A minibinder against E2 family protein E

A phenylalanine on a surface loop is the most distinctive residue of this site on E2 family protein E, from Burkholderiales. The same loop carries a leucine, a glycine and a tyrosine, presenting a mixture of hydrophobic side chains and accessible backbone.

The target sequence is: MGPTDLHVERLREREPDLRLQFLPDGSQLISIPNVALPVGWNKPATEVHLVVPLGYPFAQPDCFWADTDLRLSSGALPQNAALSTPIPHMPSQAALWFSWHLQAWNAARDDLLTWLTVIRQRLGQPV

The starting binder, a helical protein of 64 residues, is: NEEEYEKALERLKELLKLFIEQGASSRIIKGLEAVIKYFEQGGDLELLKEYVEMFDKVFEKMQQ

Predicted complex (target, then binder):
């Protein structure tokens, strides 16, 4: 069992409803339903998509996607987000892309739970 | 053994050149670069071999 499989199983223990699929390039798409959102967004929850890159964990996950209709309660697009960057290899699936990055990724310490925590922290800030 | 390690690492570097020549996506290139950078400092041979196998398969599929 490689490091990716181990880290996916660790994530599944915390997020038992996650879905996993291989993308055509061999990277993996993880979709986590019903990620809770605070007051300030236009809905109480969103699905979240993240990509486990080739070369993981030495290559870090980067950016994430949410429901295409996710907006601030004002109706505005959130900061660092765009509708024009689809999930890799899924051009027909509408999604809201977030340009978000962990600056201090440590391959010996960090895992997919680390990245999900960073995603949740971003979504905890409705800006 | 060290000879096997060096051969595996050289194969990853060869694959990187091939991916660049074939116009592979930046995701593939960055992923392979990260692996090469890690294993240049030393690592587990069996894990290194797993990455060689993975990137070999990615390259074969890209040519189909």

The binder meets the loop with its second and third helices. Its Ala34, Tyr38, Phe39, Leu47 and Tyr51 gather around the target's Phe58, its Val35 lies against the target's Gly55, and its Ile28, Met54, Phe55 and Val58 meet the target's Leu54. Each variant is made from the best design so far, called the parent, and compared with it. All structures and changes in binding described here are predictions, and none has been measured.

R27K mutates an arginine on binder helix 2 that rests against the target's Pro88, away from the main loop. By the model, the variant is less likely to bind. Lys27 loses the proline and only grazes the target's Asp25. Since the positive charge is retained, the difference probably lies in arginine's reach and its flat guanidinium group, which can lie against a proline ring.

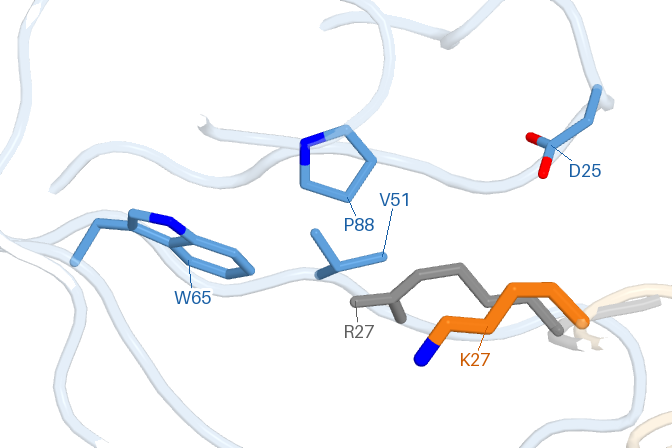
R27K, with the old side chain in gray, the new one in orange, and target residues Asp25, Val51, Trp65 and Pro88 in blue. In every panel, a dashed line is a polar contact in that particular model; the text goes by what most predictions agree on, which may be fewer bonds.

Y38L/K61W changes a binder tyrosine that lies against the target's Phe58 and a lysine that brushes the target's Pro24. The model finds this pair far less likely to bind and cannot place the binder reliably. Losing an aromatic partner for Phe58 is a plausible cause, but the bulky new tryptophan could also contribute.

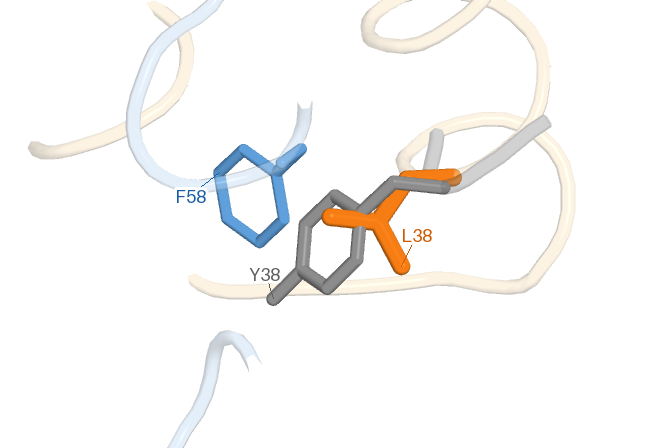
Y38L beside the target's Phe58.

M54F/K61Y puts two aromatic rings on helix 3, where Met54 touches the target's Leu54 and Lys61 just reaches its Pro24. Binding becomes much less likely in the prediction, with no dependable pose to inspect. Rigid rings may fit poorly where flexible chains sat, though neither mutation can be blamed separately.

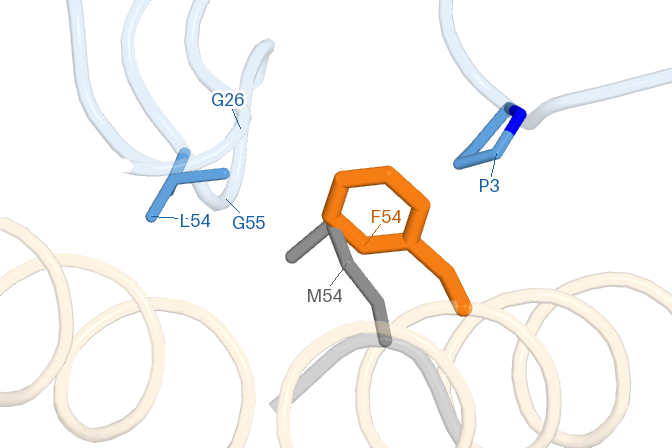
M54F with target residues Pro3, Gly26, Leu54 and Gly55.

In L47Y, a tyrosine replaces the binder leucine that contacts both Pro3 and Phe58 of the target. This variant is far less likely to bind, by the model. Tyr47 keeps the contact with Pro3 but loses Phe58, suggesting that a long, flat ring cannot fill the space between them as the branched leucine does.

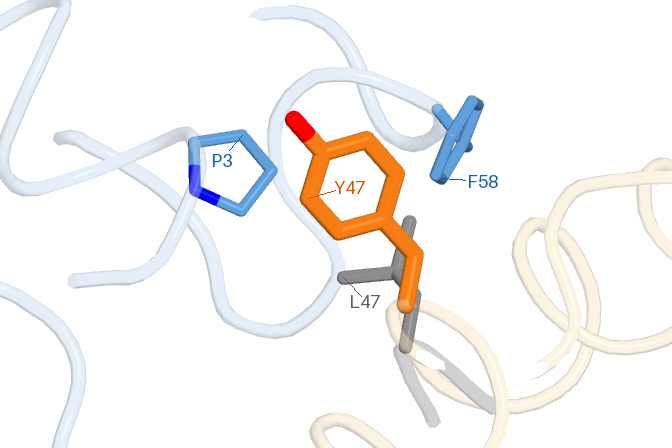
L47Y with the target's Pro3 and Phe58.

M54E introduces a negative charge in place of the methionine next to the target's Leu54. The model rates it about as likely to bind as the parent, which is retained. Glu54 still leans on that leucine, presumably through its methylene groups, so the position does not seem to need a wholly hydrophobic side chain.

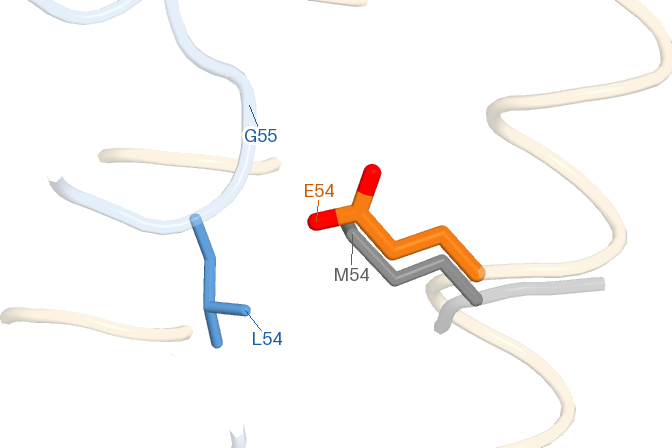
M54E beside the target's Leu54 and Gly55.

Y38H/Y51A mutates two binder tyrosines that touch the target's Phe58. Tyr51 also lies over the target's Gly55 and makes a hydrogen bond to the backbone of its Tyr56. The predicted likelihood of binding falls sharply. His38 still meets Phe58, whereas Ala51 has no lasting contact with the target. That points toward the loss of Tyr51, although the histidine may carry its own cost.

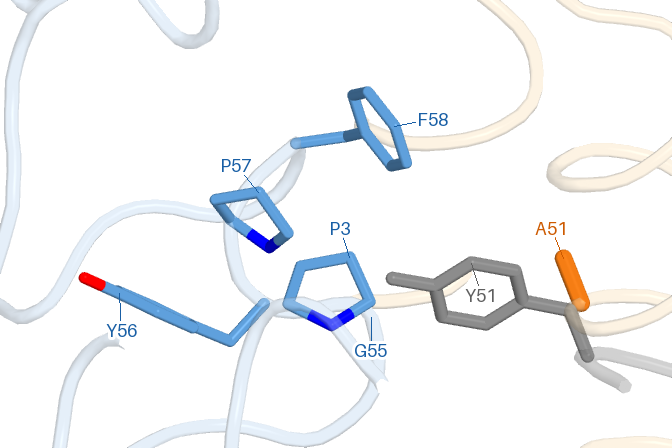
Y51A with target residues Pro3, Gly55, Tyr56, Pro57 and Phe58.

A34P/F55L alters both contacting helices: the binder's Ala34 sits against the target's Phe58 and Ala59, and its Phe55 against the target's Leu54. By the model, the result is much less likely to bind, and no convincing complex emerges. Proline lacks the amide hydrogen that a helix uses and may distort helix 2, while leucine offers less surface than phenylalanine. Either could be responsible.

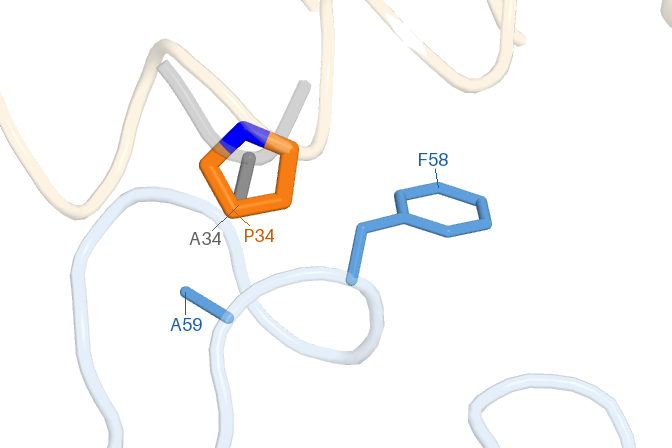
A34P next to the target's Phe58 and Ala59.

V35A/Y51N shortens the binder residues that cover the target's Gly55, including the tyrosine bonded to the loop backbone. The model judges binding far less likely and leaves the binder's position uncertain. Glycine has no side chain, so a partner must supply the bulk needed to reach it, and these mutations together probably leave a gap.

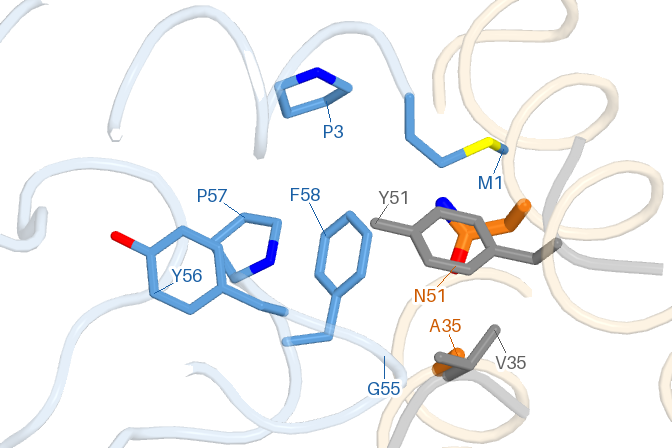
V35A/Y51N with the target's Met1, Pro3 and loop residues Gly55 to Phe58.

L47W places the largest aromatic side chain where the binder's leucine spans the target's Pro3 and Phe58. It comes out less likely to bind in the model. Trp47 lies against the target's Gly2, Pro3 and Leu6 and hydrogen bonds to the backbone of its Met1, but it does not keep Phe58, and the binder's Arg27 comes off the target's Pro88. The new contacts at the target's N terminus apparently do not repay those losses, though they may explain why tryptophan costs less than tyrosine.

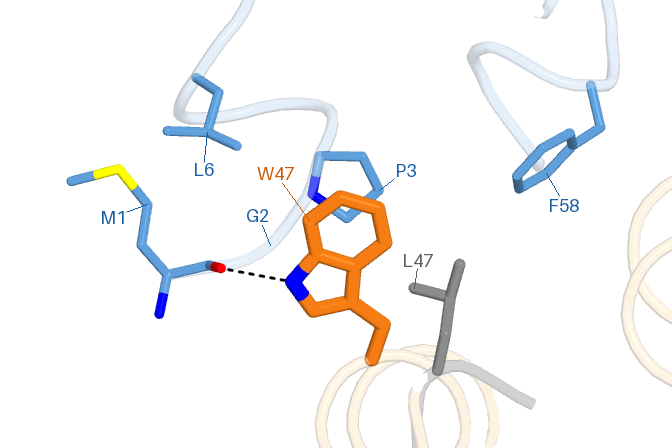
L47W with target residues Met1, Gly2, Pro3, Leu6 and Phe58.

V35H/Y51E exchanges the valine and tyrosine over the target's Gly55 for a polar ring and an acid. This variant is predicted to be far less likely to bind. There is no trustworthy pose, but burying such groups costs them their water, and a loop made largely of hydrophobic side chains probably offers little in return.

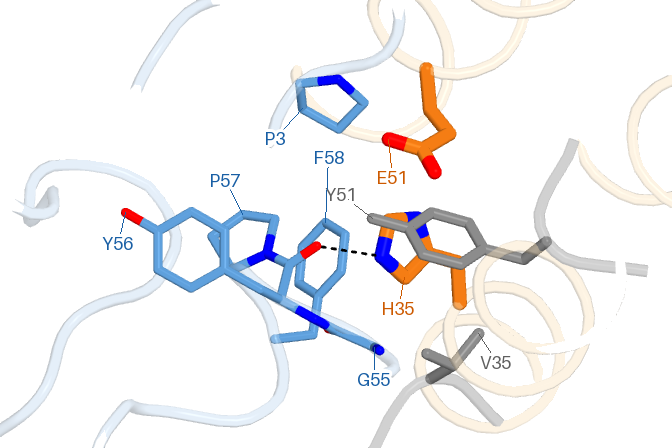
V35H/Y51E with the target's Pro3 and loop residues Gly55 to Phe58.

E50Q/M54Q places glutamines on successive turns of helix 3, where Glu50 skims the target's Gly2 and Met54 touches its Leu54. By the model, the variant is more likely to bind, and it becomes the parent. Gln50 lightly touches the target's Gly2 and Pro3, while Gln54 keeps the leucine contact and adds a hydrogen bond to the backbone of the target's Gly55. An amide can donate a hydrogen bond where glutamate cannot, which may explain the difference from M54E. Removing the charge at binder position 50 may also help, and the two effects are not separated.

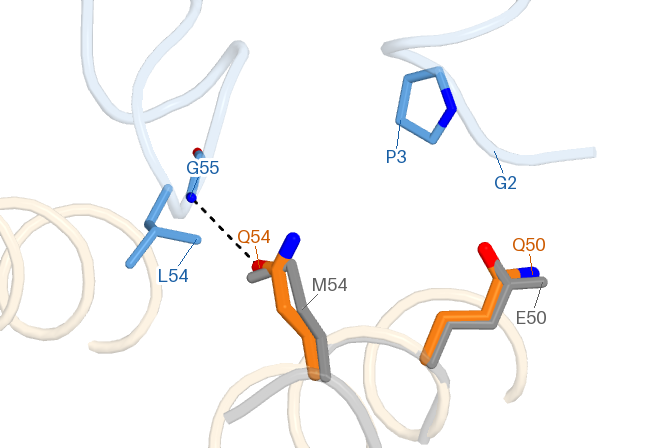
E50Q/M54Q with target residues Gly2, Pro3, Leu54 and Gly55.

In this parent, the binder's Phe55 covers both Leu54 and Gly55 of the target, and F55T replaces it with a small polar residue. The model makes binding much less likely. Thr55 hardly reaches the leucine; elsewhere, the binder's Val58 gains contact with the target's Asp25, and its Ala34 loses the target's Ala59. The binder seems to shift once the ring is gone.

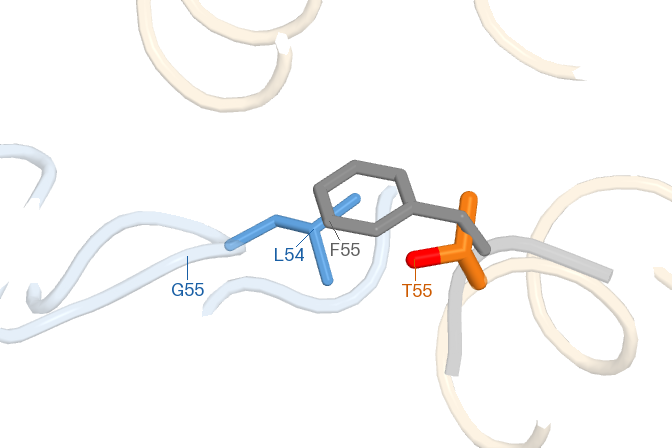
F55T beside the target's Leu54 and Gly55.

F55R puts a long, charged side chain in place of the same ring over the target's Leu54 and Gly55. It too is far less likely to bind, according to the model, which settles on no reliable arrangement. Taken with the threonine, this suggests that the position needs hydrophobic surface and that length alone is no substitute.

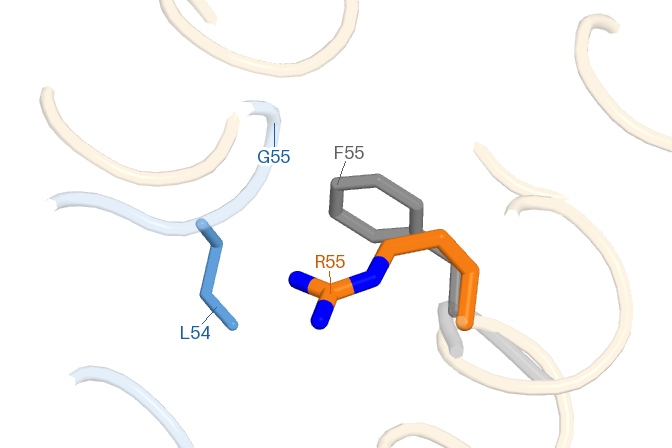
F55R laid onto the parent's pose, with the target's Leu54 and Gly55.

Y51R/F55L replaces both binder rings that lie along the target loop, Tyr51 at its Gly55, Tyr56 and Phe58, and Phe55 at its Leu54 and Gly55. The computed chance of binding drops steeply, and the complex is too uncertain to read contacts from. Lost aromatic packing is a likely reason. F55L has again come with another mutation, so its own effect is unknown.

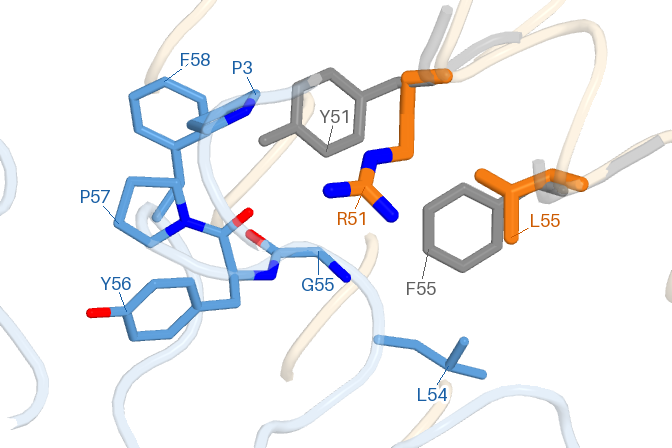
Y51R/F55L laid onto the parent's pose, with the target's Pro3 and residues Leu54 to Phe58.

L47A trims the binder leucine between the target's Pro3 and Phe58 to a methyl group. By the model, this leaves the binder far less likely to bind. Ala47 holds no persistent contact with the target. With alanine apparently too short, and tyrosine and tryptophan both losing Phe58, leucine looks well matched to this space in size and shape.

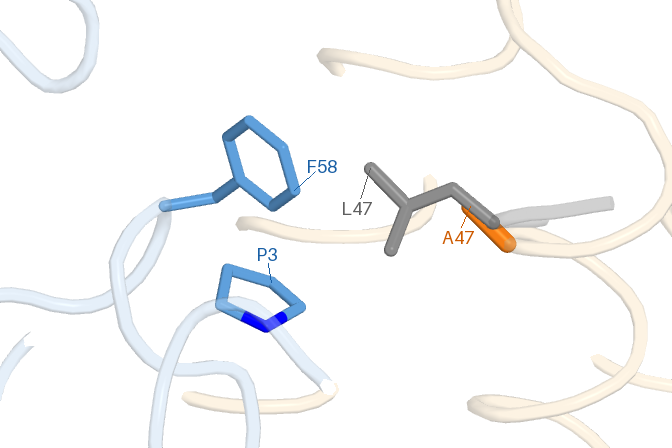
L47A with the target's Pro3 and Phe58.

R27K/Y51S changes the arginine on the target's Pro88 together with the tyrosine that covers the target's Gly55 and bonds to its Tyr56 backbone. The combination is much less likely to bind in the prediction. Lys27 only brushes the target's Asp25 and Pro88, and Ser51 scarcely reaches its Phe58. The binder's Val35 now meets Phe58 and its Tyr38 meets the target's Ala107, evidently without compensating. R27K was unfavorable alone, and losing the ring probably adds to the cost.

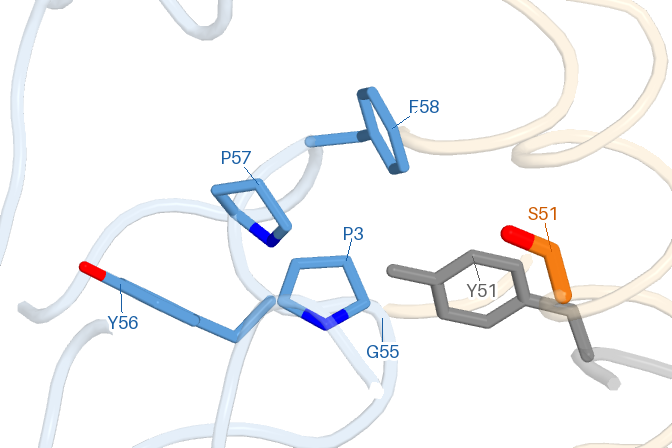
Y51S with target residues Pro3, Gly55, Tyr56, Pro57 and Phe58.

L32V shortens a leucine on binder helix 2 that has no consistent contact with the target. The model finds this variant more likely to bind, so it becomes the parent, carrying both glutamines with it. Val32 makes only a glancing contact with the target's Leu54, which hardly explains the gain. The smaller side chain may let the helices settle differently against the loop, but that is conjecture.

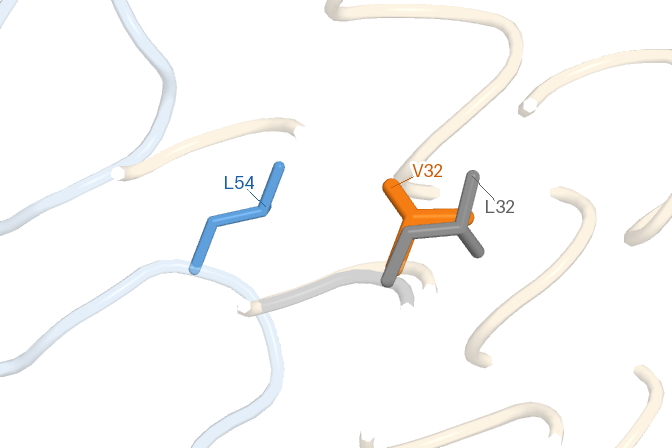
L32V near the target's Leu54.

Y51H substitutes a smaller, more polar ring for the tyrosine that touches the target's Gly55 and Phe58 and bonds to its Tyr56 backbone. Binding is less likely than for the new parent, by the model. His51 keeps the packing but lacks the hydrogen bond, and the binder's Ile28 comes away from the target's Asp25 and Leu54. The binder's Gln54 regains its bond to the target's Gly55 backbone, which is absent in this parent, and its Lys61 bonds to the backbone of the target's Pro24. A ring alone seems to do only part of the tyrosine's work.

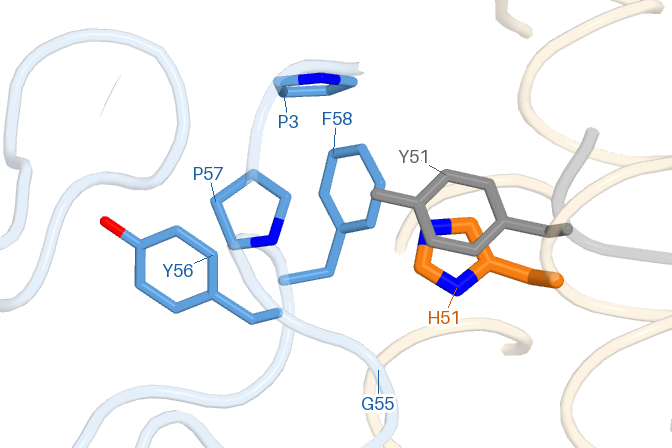
Y51H with the target's Pro3 and loop residues Gly55 to Phe58.

R27K/Y51H pairs that mutation of the loop-bound tyrosine with a lysine for the arginine on the target's Pro88. The model rates the variant far less likely to bind than the parent. His51 packs as it does in the single mutant, with the same gains and losses elsewhere, while Lys27 keeps only a faint contact with Pro88. Each mutation was unfavorable on its own, and their costs appear to accumulate.

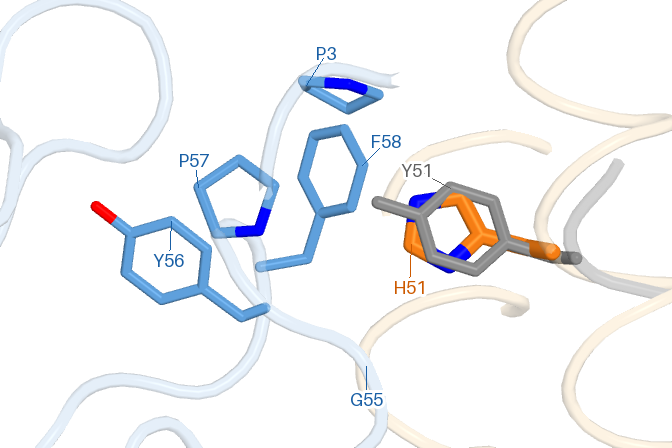
Y51H in the R27K/Y51H variant, with target residues Pro3, Gly55, Tyr56, Pro57 and Phe58.

The best design overall is L32V/E50Q/M54Q. By the model, it is more likely to bind than the starting design, and its interface is predicted with confidence.

Its sequence is: NEEEYEKALERLKELLKLFIEQGASSRIIKGVEAVIKYFEQGGDLELLKQYVEQFDKVFEKMQQ

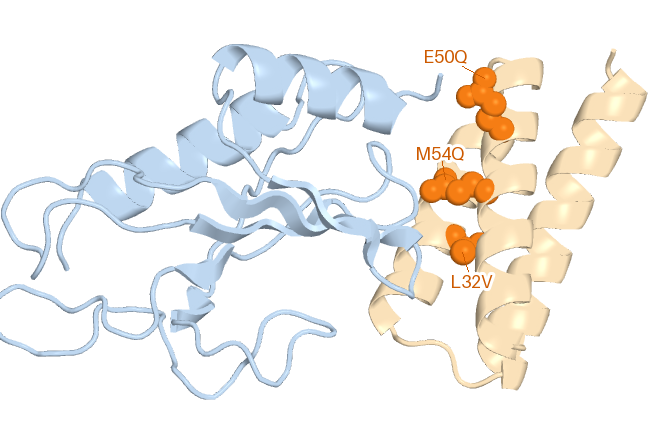
The whole final complex, with the target in pale blue, the binder in pale orange and the L32V/E50Q/M54Q side chains as orange spheres.

The predictions favor a binder that surrounds the target's Phe58 with well-fitted hydrophobic groups and covers the neighboring Leu54 and Gly55. The clearest preferences are on binder helix 3: a leucine at 47 to span the target's Pro3 and Phe58, a tyrosine at 51 to cover its Gly55 and bond to its Tyr56 backbone, and a phenylalanine at 55 over its Leu54 and Gly55. On helix 2, arginine at 27 is preferred to lysine against the target's Pro88. The binder's Ala34, Val35 and Tyr38 are sensible to keep, although they were mutated only in pairs, while the case for its Ile28, Phe39 and Val58 rests on modelled contacts alone.

The predicted gains lie around this core, in glutamines at binder positions 50 and 54, taken together, and a valine at 32. The predictions disfavor small or charged replacements for the rings at 51 and 55, and either an alanine or a large aromatic at 47. They also caution against trading the existing fit on the loop for extra contacts at its edge.